# Mutational analysis of a nanobody against an ArsR/SmtB family transcription factor

The starting design was a 113-residue nanobody modelled against an ArsR/SmtB family transcription factor from *Pseudonocardia nigra*. All structures and binding outcomes were computed, and none was measured experimentally. Numbering is sequential along each chain and follows no antibody scheme.

Target sequence (possibly a single domain): MGGRDVEKVFAALGDSTRLKLLRYVLHEEHSVSRCTEYVGLSQGAVSKQLTALARAGVLVRRRANRRTYYRVAEPEVLERMLADAESFLPRTPE

Starting nanobody: EVQLVESGGGVVQPGGSLRLSCVASRIIVGDRWMAWYRQTPGNQRDWLATITRSGSIEYADSVKGRFTVSRDNAKNTVYLQMNSLRPEDTALYYCRDLRSGYWGQGTLVTVSS

Here is the predicted structure of the unmutated complex.
């Protein structure tokens, strides 16, 4: 059960809302409120997802001026993981 | 070796438009995540936009609404349409194949009166 941290990383990527959030903060740090506007869910739900991603080590939290911001811990690594994962999908005709 | 050749840079007045091209060799741009970056002297390259294999696009806040990425898979080319240009958009512009990490040589955009 415990001690499978790689599992946590892959589990974090296996959700459409989390993937949307990860794409949004991949290259630019954003506040919880901006992430909430981006995905269109409640702030509580978005905050919970961002917290889960940070606990998995995918995101890093930063607090400033009564706001909470998130960025990707290893943006080039995550970006390559996402791009490589897309390669498993069937090619769409041009 | 992956080769990326940017072109279309030049001198333009504020408020003007330019279209940059990135022609790729030895990869198929439609199979890749391709990105545009820019760089001013003495600074790191700043990310501007990424187009995924599926065609989904994300933009940096600083250019959203002014810049548009597109691609033409038949010509193996990625484009950056730049509108409402400002002096602060003056930079060397690069495209990048994110899988290989390769960069082009860059094309210079100068926005001044």
């Amino acid at each position: 059960m415990g001690g499978r941290d790689v599992e946590k990383v892959f589990a974090a990527l296996g959700d459409s809302t989390r993937l949307k959030l990860l794409r949004y903060v991949l290259h630019e740090e954003h506040s919880v409120s901006r992430c909430t506007e981006y995905v269109g869910l409640s702030q509580g739900a978005v905050s919970k997802q961002l917290t889960a991603l940070a606990r998995a080590g995918v995101l890093v939290r930063r607090r400033a001026n009564r706001r909470t911001y998130y960025r990707v811990a290893e943006p080039e690594v995550l970006e390559r993981m996402l791009a490589d994962a897309e390669s498993f999908l069937p090619r769409t005709p041009e | 070796e992956v080769q990326l050749v940017e072109s279309g840079g030049g001198v333009v007045q504020p408020g003007g438009s330019l279209r940059l091209s990135c022609v790729a060799s030895r990869i198929i741009v439609g199979d890749r995540w391709m990105a545009w970056y820019r760089q001013t002297p003495g600074n790191q390259r700043d990310w501007l936009a990424t187009i995924t294999r599926s065609g989904s696009i994300e933009y940096a806040d600083s250019v959203k609404g002014r810049f548009t990425v597109s691609r033409d898979n038949a010509k193996n080319t990625v484009y950056l349409q730049m509108n409402s240009l400002r002096p602060e958009d003056t930079a060397l512009y690069y495209c990048r194949d994110l899988r290989s990490g390769y960069w082009g040589q860059g094309t210079l955009v100068t926005v001044s009166s």

In CDR1, binder W33 lay against target R23, E79, L82 and A83 and hydrogen-bonded to E86, while binder D31 paired with target R91. CDR2 engaged target R23, Y38, E86 and L89, and CDR3 met the acidic E76, E79 and D84. The framework reached target H27, E28, R34 and E94. This design was the first lead, and each variant was built on the current lead.

## 1. T50H+R53W

The predicted interaction between the target and the T50H+R53W variant suffered greatly. In CDR2, T50 had only grazed the target, whereas R53 had hydrogen-bonded to the backbone of target E86 and L89. With rings at both positions, no reliable binding pose emerged.

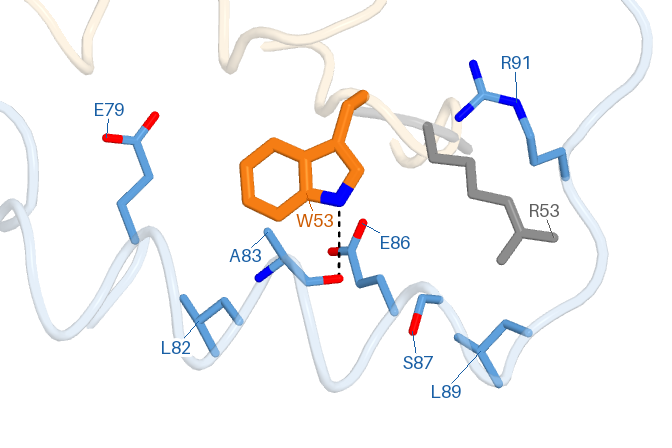
R53W near target E86, L89 and R91, with the old side chain gray, the new one orange and target residues blue. The close-ups each come from a single predicted structure, whose polar contacts are dashed; the description keeps to bonds found in a majority of the models.

## 2. W33V+R53H

The binder with W33V+R53H was expected to bind far less avidly than the current lead, and could not be placed with confidence. Valine offers less surface than tryptophan to target L82 and A83, and histidine lacks arginine's reach toward the target backbone.

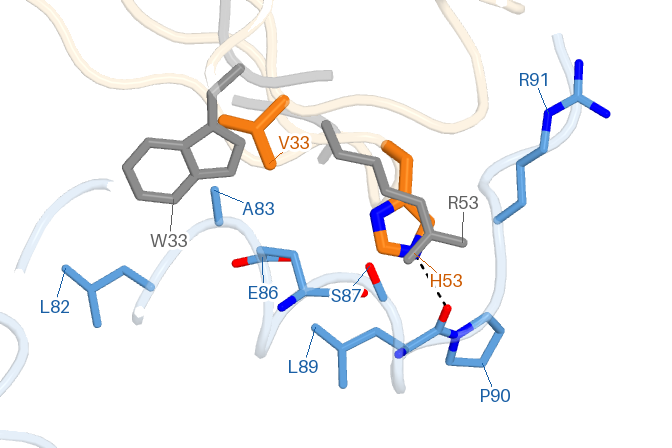
W33V+R53H beside target L82, A83, E86 and L89.

## 3. T52R+S56P

With T52R+S56P, predicted binding went down sharply and the pose became uncertain. Both CDR2 positions had bordered target R23, with binder S56 hydrogen-bonding to it. Arginine may have introduced repulsion, while proline removed a hydroxyl and constrained the backbone.

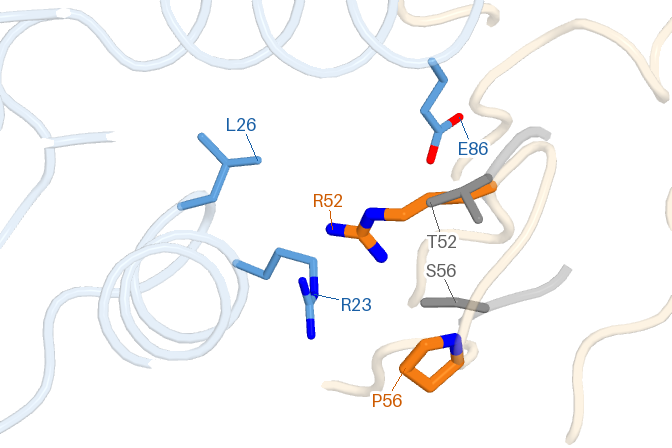
T52R+S56P near target R23, L26 and E86.

## 4. W33D+R96M

With W33D+R96M, the binder likely ranked far below the current lead in predicted affinity. No dependable complex was obtained. Aspartate removed the ring covering target L82 and A83, and methionine could not reproduce the CDR3 salt bridge to target E76.

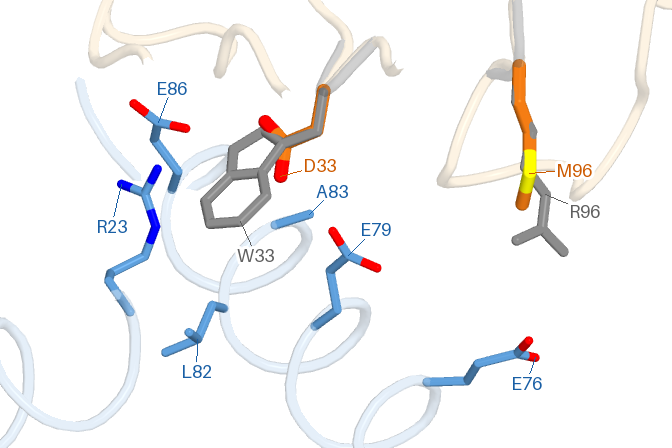
W33D+R96M overlaid on the earlier pose, near target E76, E79 and E86.

## 5. W33I+T50K

The computed effect of W33I+T50K was to weaken binding substantially, leaving no convincing pose. Isoleucine retained hydrophobicity but could not donate tryptophan's hydrogen bond to target E86, and lysine may have been too long for the space beside target H27 and E79.

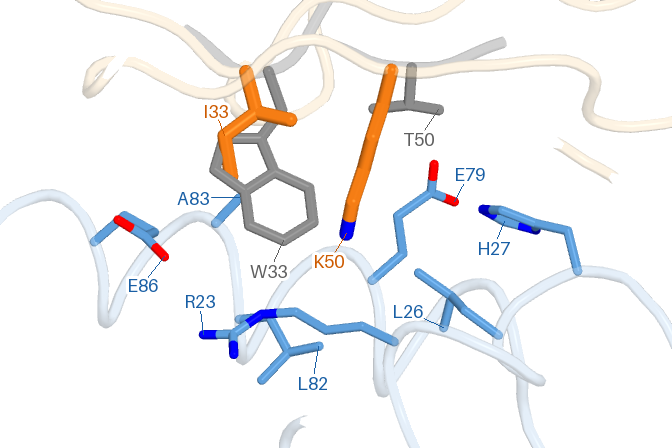
W33I+T50K with target H27, E79, L82 and E86.

## 6. W33R+R96K

The modelled interaction between the target and the W33R+R96K variant was essentially unaffected. Binder R33 still lay against target L82 and A83 and formed salt bridges with E79 and E86, while binder K96 preserved the bridge to target E76. These contacts may have been offset by R33's proximity to target R23 and the loss of binder S54's hydrogen bonds to target E86. The current lead was retained.

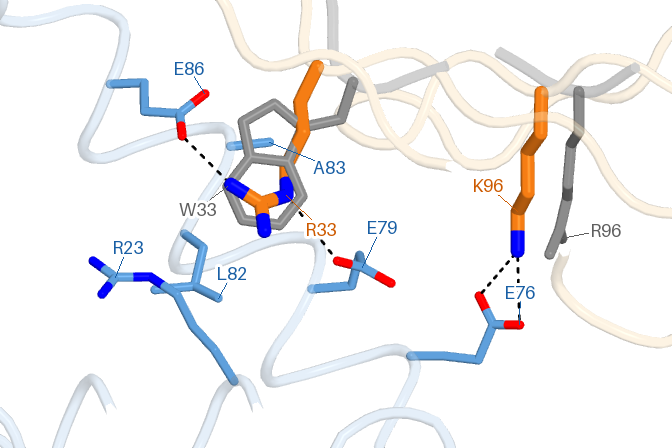
W33R+R96K among target R23, E76, E79 and E86.

## 7. D31G+R96K

The binder with D31G+R96K was predicted to bind less avidly than the current lead. Glycine removed the charge paired with target R91, whereas lysine conserved the one facing target E76. The pose was unresolved, and the two contributions could not be separated.

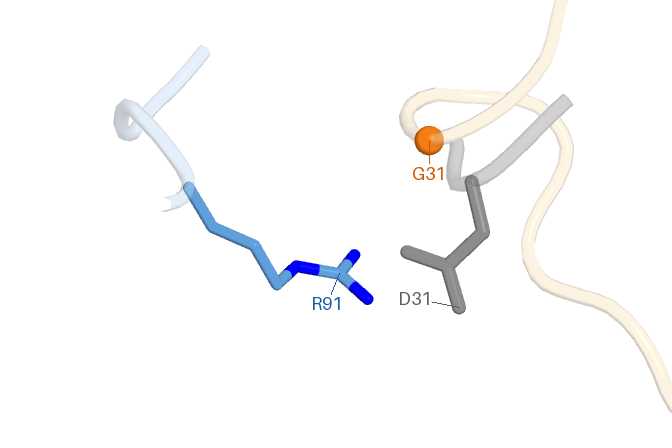
D31G opposite target R91.

## 8. T50V+R99K

For T50V+R99K, computed binding fell steeply, with no trustworthy placement. Binder T50 had made little contact, and R99 in CDR3 had paired with target D84. These contacts did not explain so large a loss from conservative mutations.

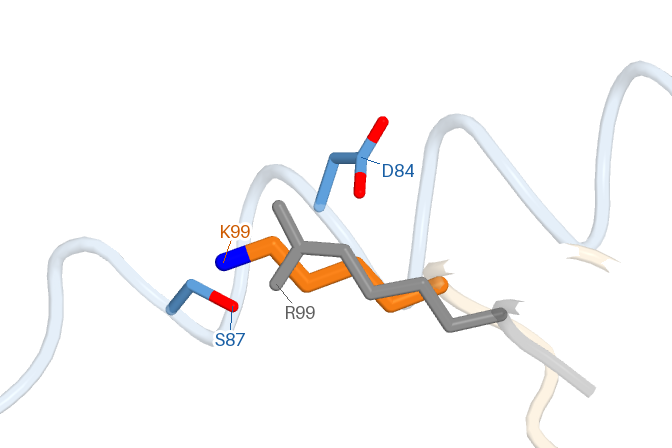
R99K near target D84 and S87.

## 9. R53N+R99D

Predictions ranked the R53N+R99D binder far below the current lead and gave it no settled pose. Asparagine may have fallen short of the backbone of target E86 and L89, while aspartate put a like charge opposite target D84.

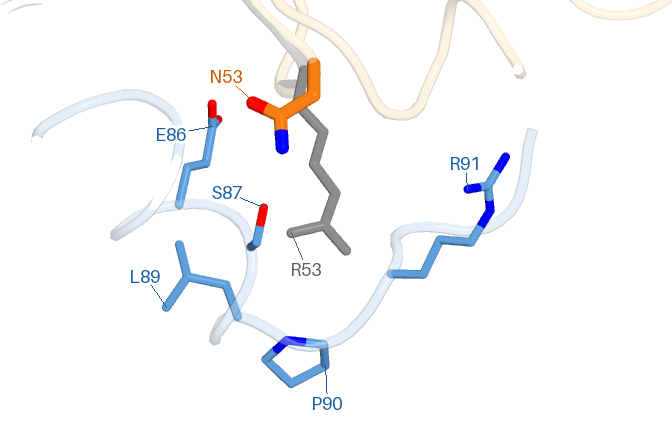
R53N superimposed on the earlier pose, beside target E86, L89 and R91.

## 10. W33H+T50S

What W33H+T50S did to predicted binding was weaken it markedly. Both side chains became smaller, and histidine presumably covered less of target E79, L82 and A83, although the complex was too uncertain to show this.

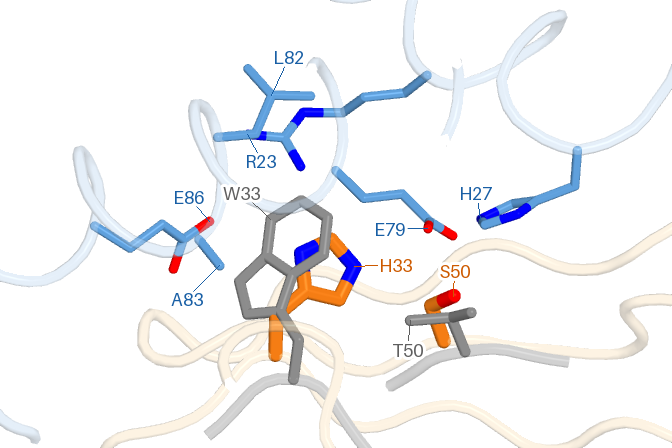
W33H+T50S facing target H27, E79, L82 and A83.

## 11. S54N+L98Y

The computed interaction with the S54N+L98Y variant suffered badly. S54 in CDR2 had hydrogen-bonded to target E86, and L98 in CDR3 had rested against target E79. The larger replacements may have disturbed either contact, but no reliable pose was available.

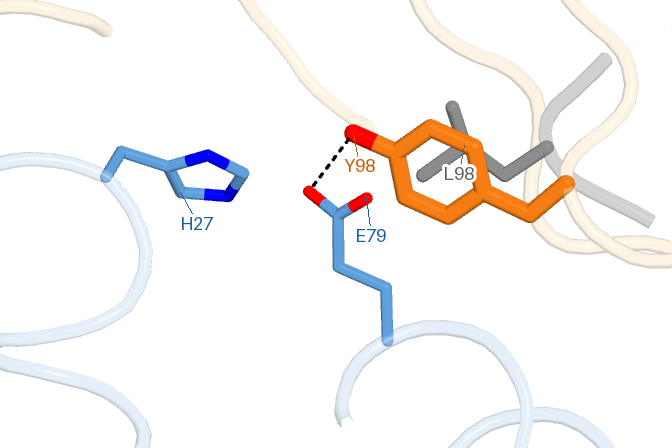
L98Y beside target H27 and E79.

## 12. G55A+E58D

The binder with G55A+E58D was expected to bind more avidly than the current lead. In CDR2, shortening the acid at position 58 exchanged a hydrogen bond to target Y38 for a salt bridge with target R23, which no longer lay against binder W33. Binder A55 made no persistent contact but may have stiffened the loop. Either mutation could have helped, and both were carried forward.

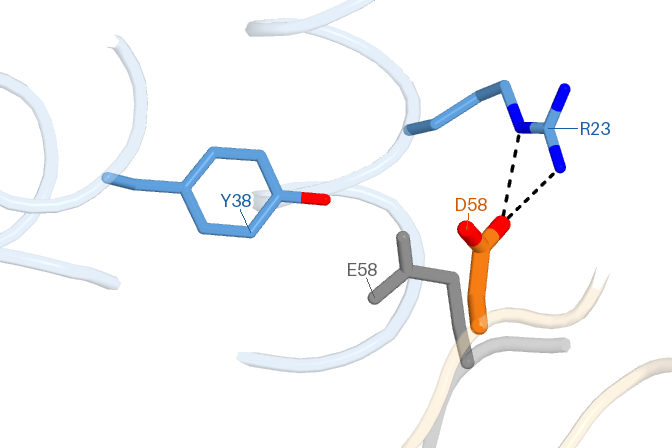
E58D with target R23 and Y38.

## 13. R53F+S56R

With R53F+S56R, modelled binding dropped sharply and the nanobody had no well-defined position. Phenylalanine could not supply arginine's side-chain hydrogen bonds to the target backbone, and binder R56 replaced a hydrogen-bonding partner of target R23 with a potentially repulsive charge.

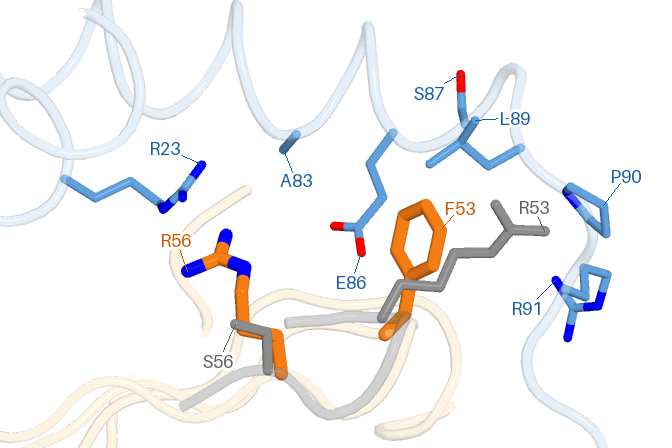
R53F+S56R near target R23, E86, L89 and R91.

## 14. R96Y+R99S

With R96Y+R99S, the binder likely ranked above the current lead in computed affinity. Binder Y96 gave up the salt bridge to target E76 without a steady replacement. Binder R99 had already disengaged in the lead, and S99 merely brushed target R80. The contacts therefore left the gain unexplained. Both CDR3 mutations were kept.

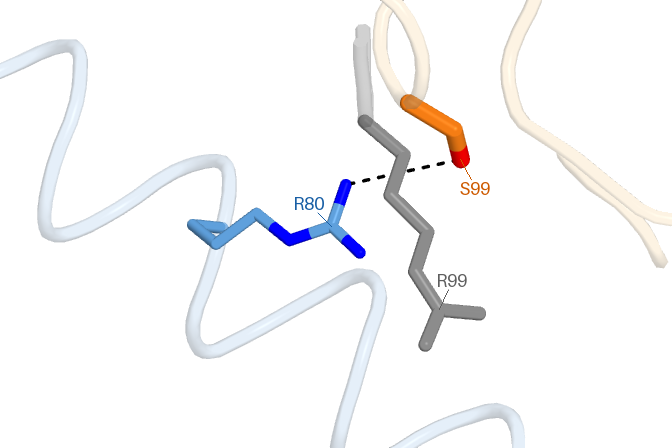
R99S next to target R80.

## 15. R53F+S54D

The predicted effect of R53F+S54D was to weaken binding severely, and no credible pose remained. Both original residues had hydrogen-bonded to target E86. Removing a positive charge and adding a negative one plausibly made CDR2 a poor match for that glutamate.

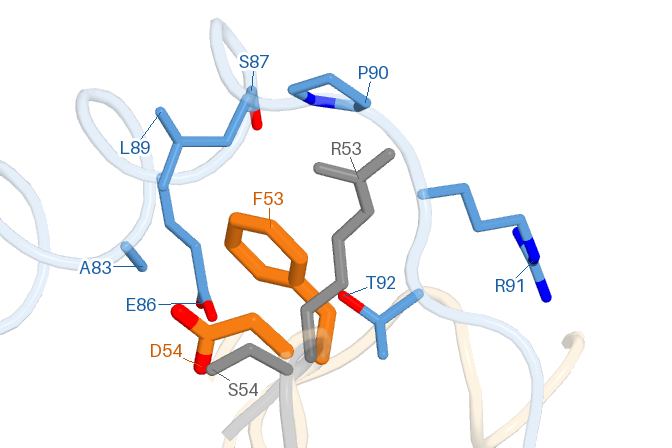
R53F+S54D laid onto the earlier pose, near target E86, L89 and R91.

## 16. T50Y+L98S

The modelled interaction with the T50Y+L98S variant suffered heavily. Binder S98 still touched target E79, and binder Y50 only skimmed target R23. Elsewhere, binder W33 lost its hydrogen bond to target E86, and target R23 lost its hydrogen bond with binder S56 and its packing against D58. A new contact between framework N73 and target E94 apparently did not compensate.

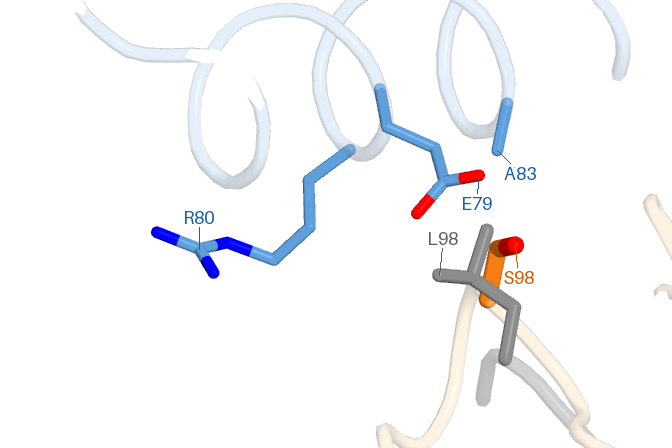
L98S beside target E79, R80 and A83.

## 17. D31R+W33F

The binder with D31R+W33F was predicted to bind much less avidly than the current lead, and its placement was doubtful. Arginine reversed the charge facing target R91, while phenylalanine, although aromatic, lacked the indole NH that could bond to target E86.

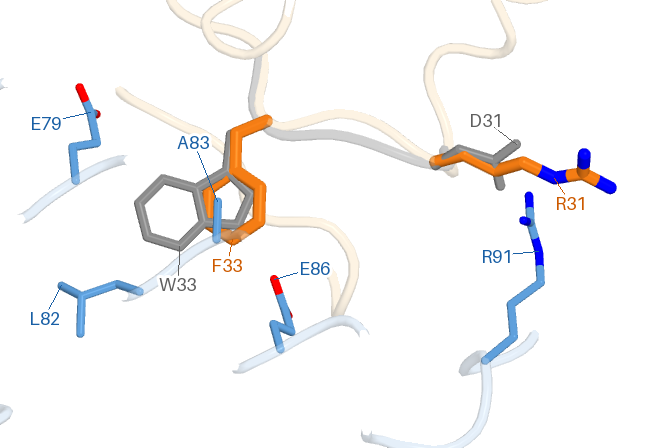
D31R+W33F overlaid on the earlier pose, with target L82, E86 and R91.

## 18. I28D+S56Y

For I28D+S56Y, expected binding went down steeply, without a clear pose. I28 had made no lasting target contact, so any effect of aspartate there may have involved CDR1 conformation. Tyrosine may have crowded target R23, the hydrogen-bonding partner of binder S56.

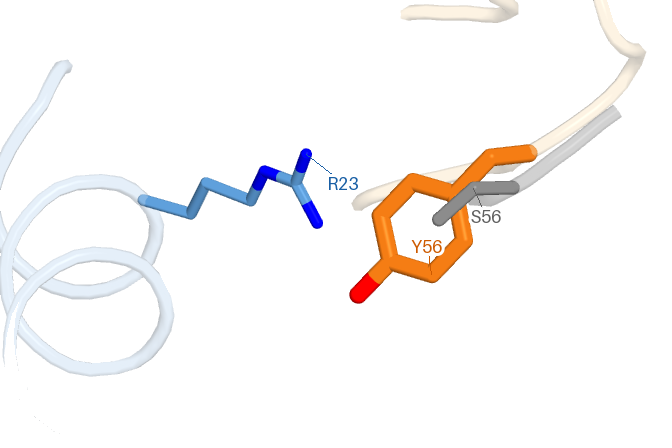
S56Y next to target R23.

## 19. S54R+S99Y

With S54R+S99Y, the binder was predicted to rank above the current lead. Binder R54 kept its backbone hydrogen bond to target E86, lay along E86 and L89, and bonded to the backbone of P90. Binder Y99 rested on target A83 and hydrogen-bonded to D84, while binder W33 gained packing against target E86. The longer side chains appeared to reach surface that serine could not. Both were retained, although neither was tested alone.

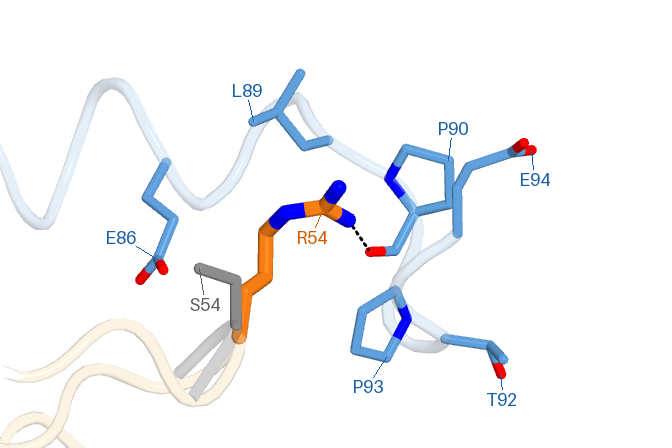
S54R alongside target E86, L89 and P90.

## The final design and the target's preferences

The best design combined S54R+G55A+E58D+R96Y+R99Y. Its predicted binding was far better than that of the start, with moderate confidence in the modelled interface.

Final nanobody: EVQLVESGGGVVQPGGSLRLSCVASRIIVGDRWMAWYRQTPGNQRDWLATITRRASIDYADSVKGRFTVSRDNAKNTVYLQMNSLRPEDTALYYCYDLYSGYWGQGTLVTVSS

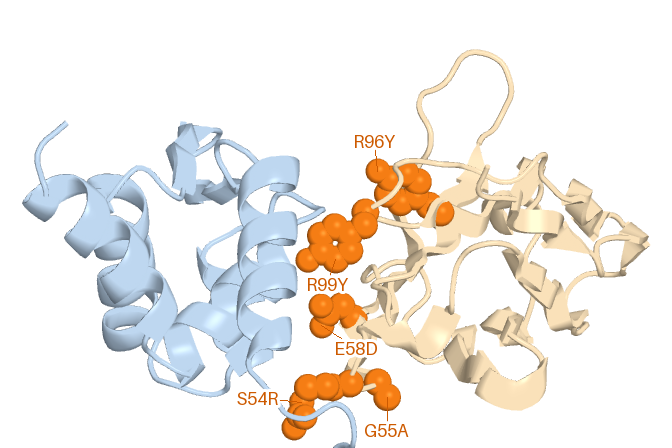
The final complex, with the target pale blue, the binder pale orange and side chains differing from the start as orange spheres.

Because mutations came in pairs, preferences at single positions remain inferences. The predictions favored an interface centered on target E79, L82, A83 and E86. Binder position 33 appeared to need a large side chain able both to cover this helix and to donate a hydrogen bond: tryptophan, or arginine in one comparable variant. Arginines at binder positions 53 and 54 suited target E86 and the following loop backbone.

Around this center, the predictions favored binder D31 opposite target R91, a small hydroxyl at 56 and a short acid at 58 beside target R23, leucine at 98 against target E79, and tyrosine at 99 across target A83 and D84. Framework W47 met target H27, and framework D61 engaged target Y24, E28 and R34. The salt bridge to target E76 was dispensable.

The predictions disfavored every variant that shrank binder W33, replaced D31, T50, R53 or L98, or put proline or a bulky residue at position 56.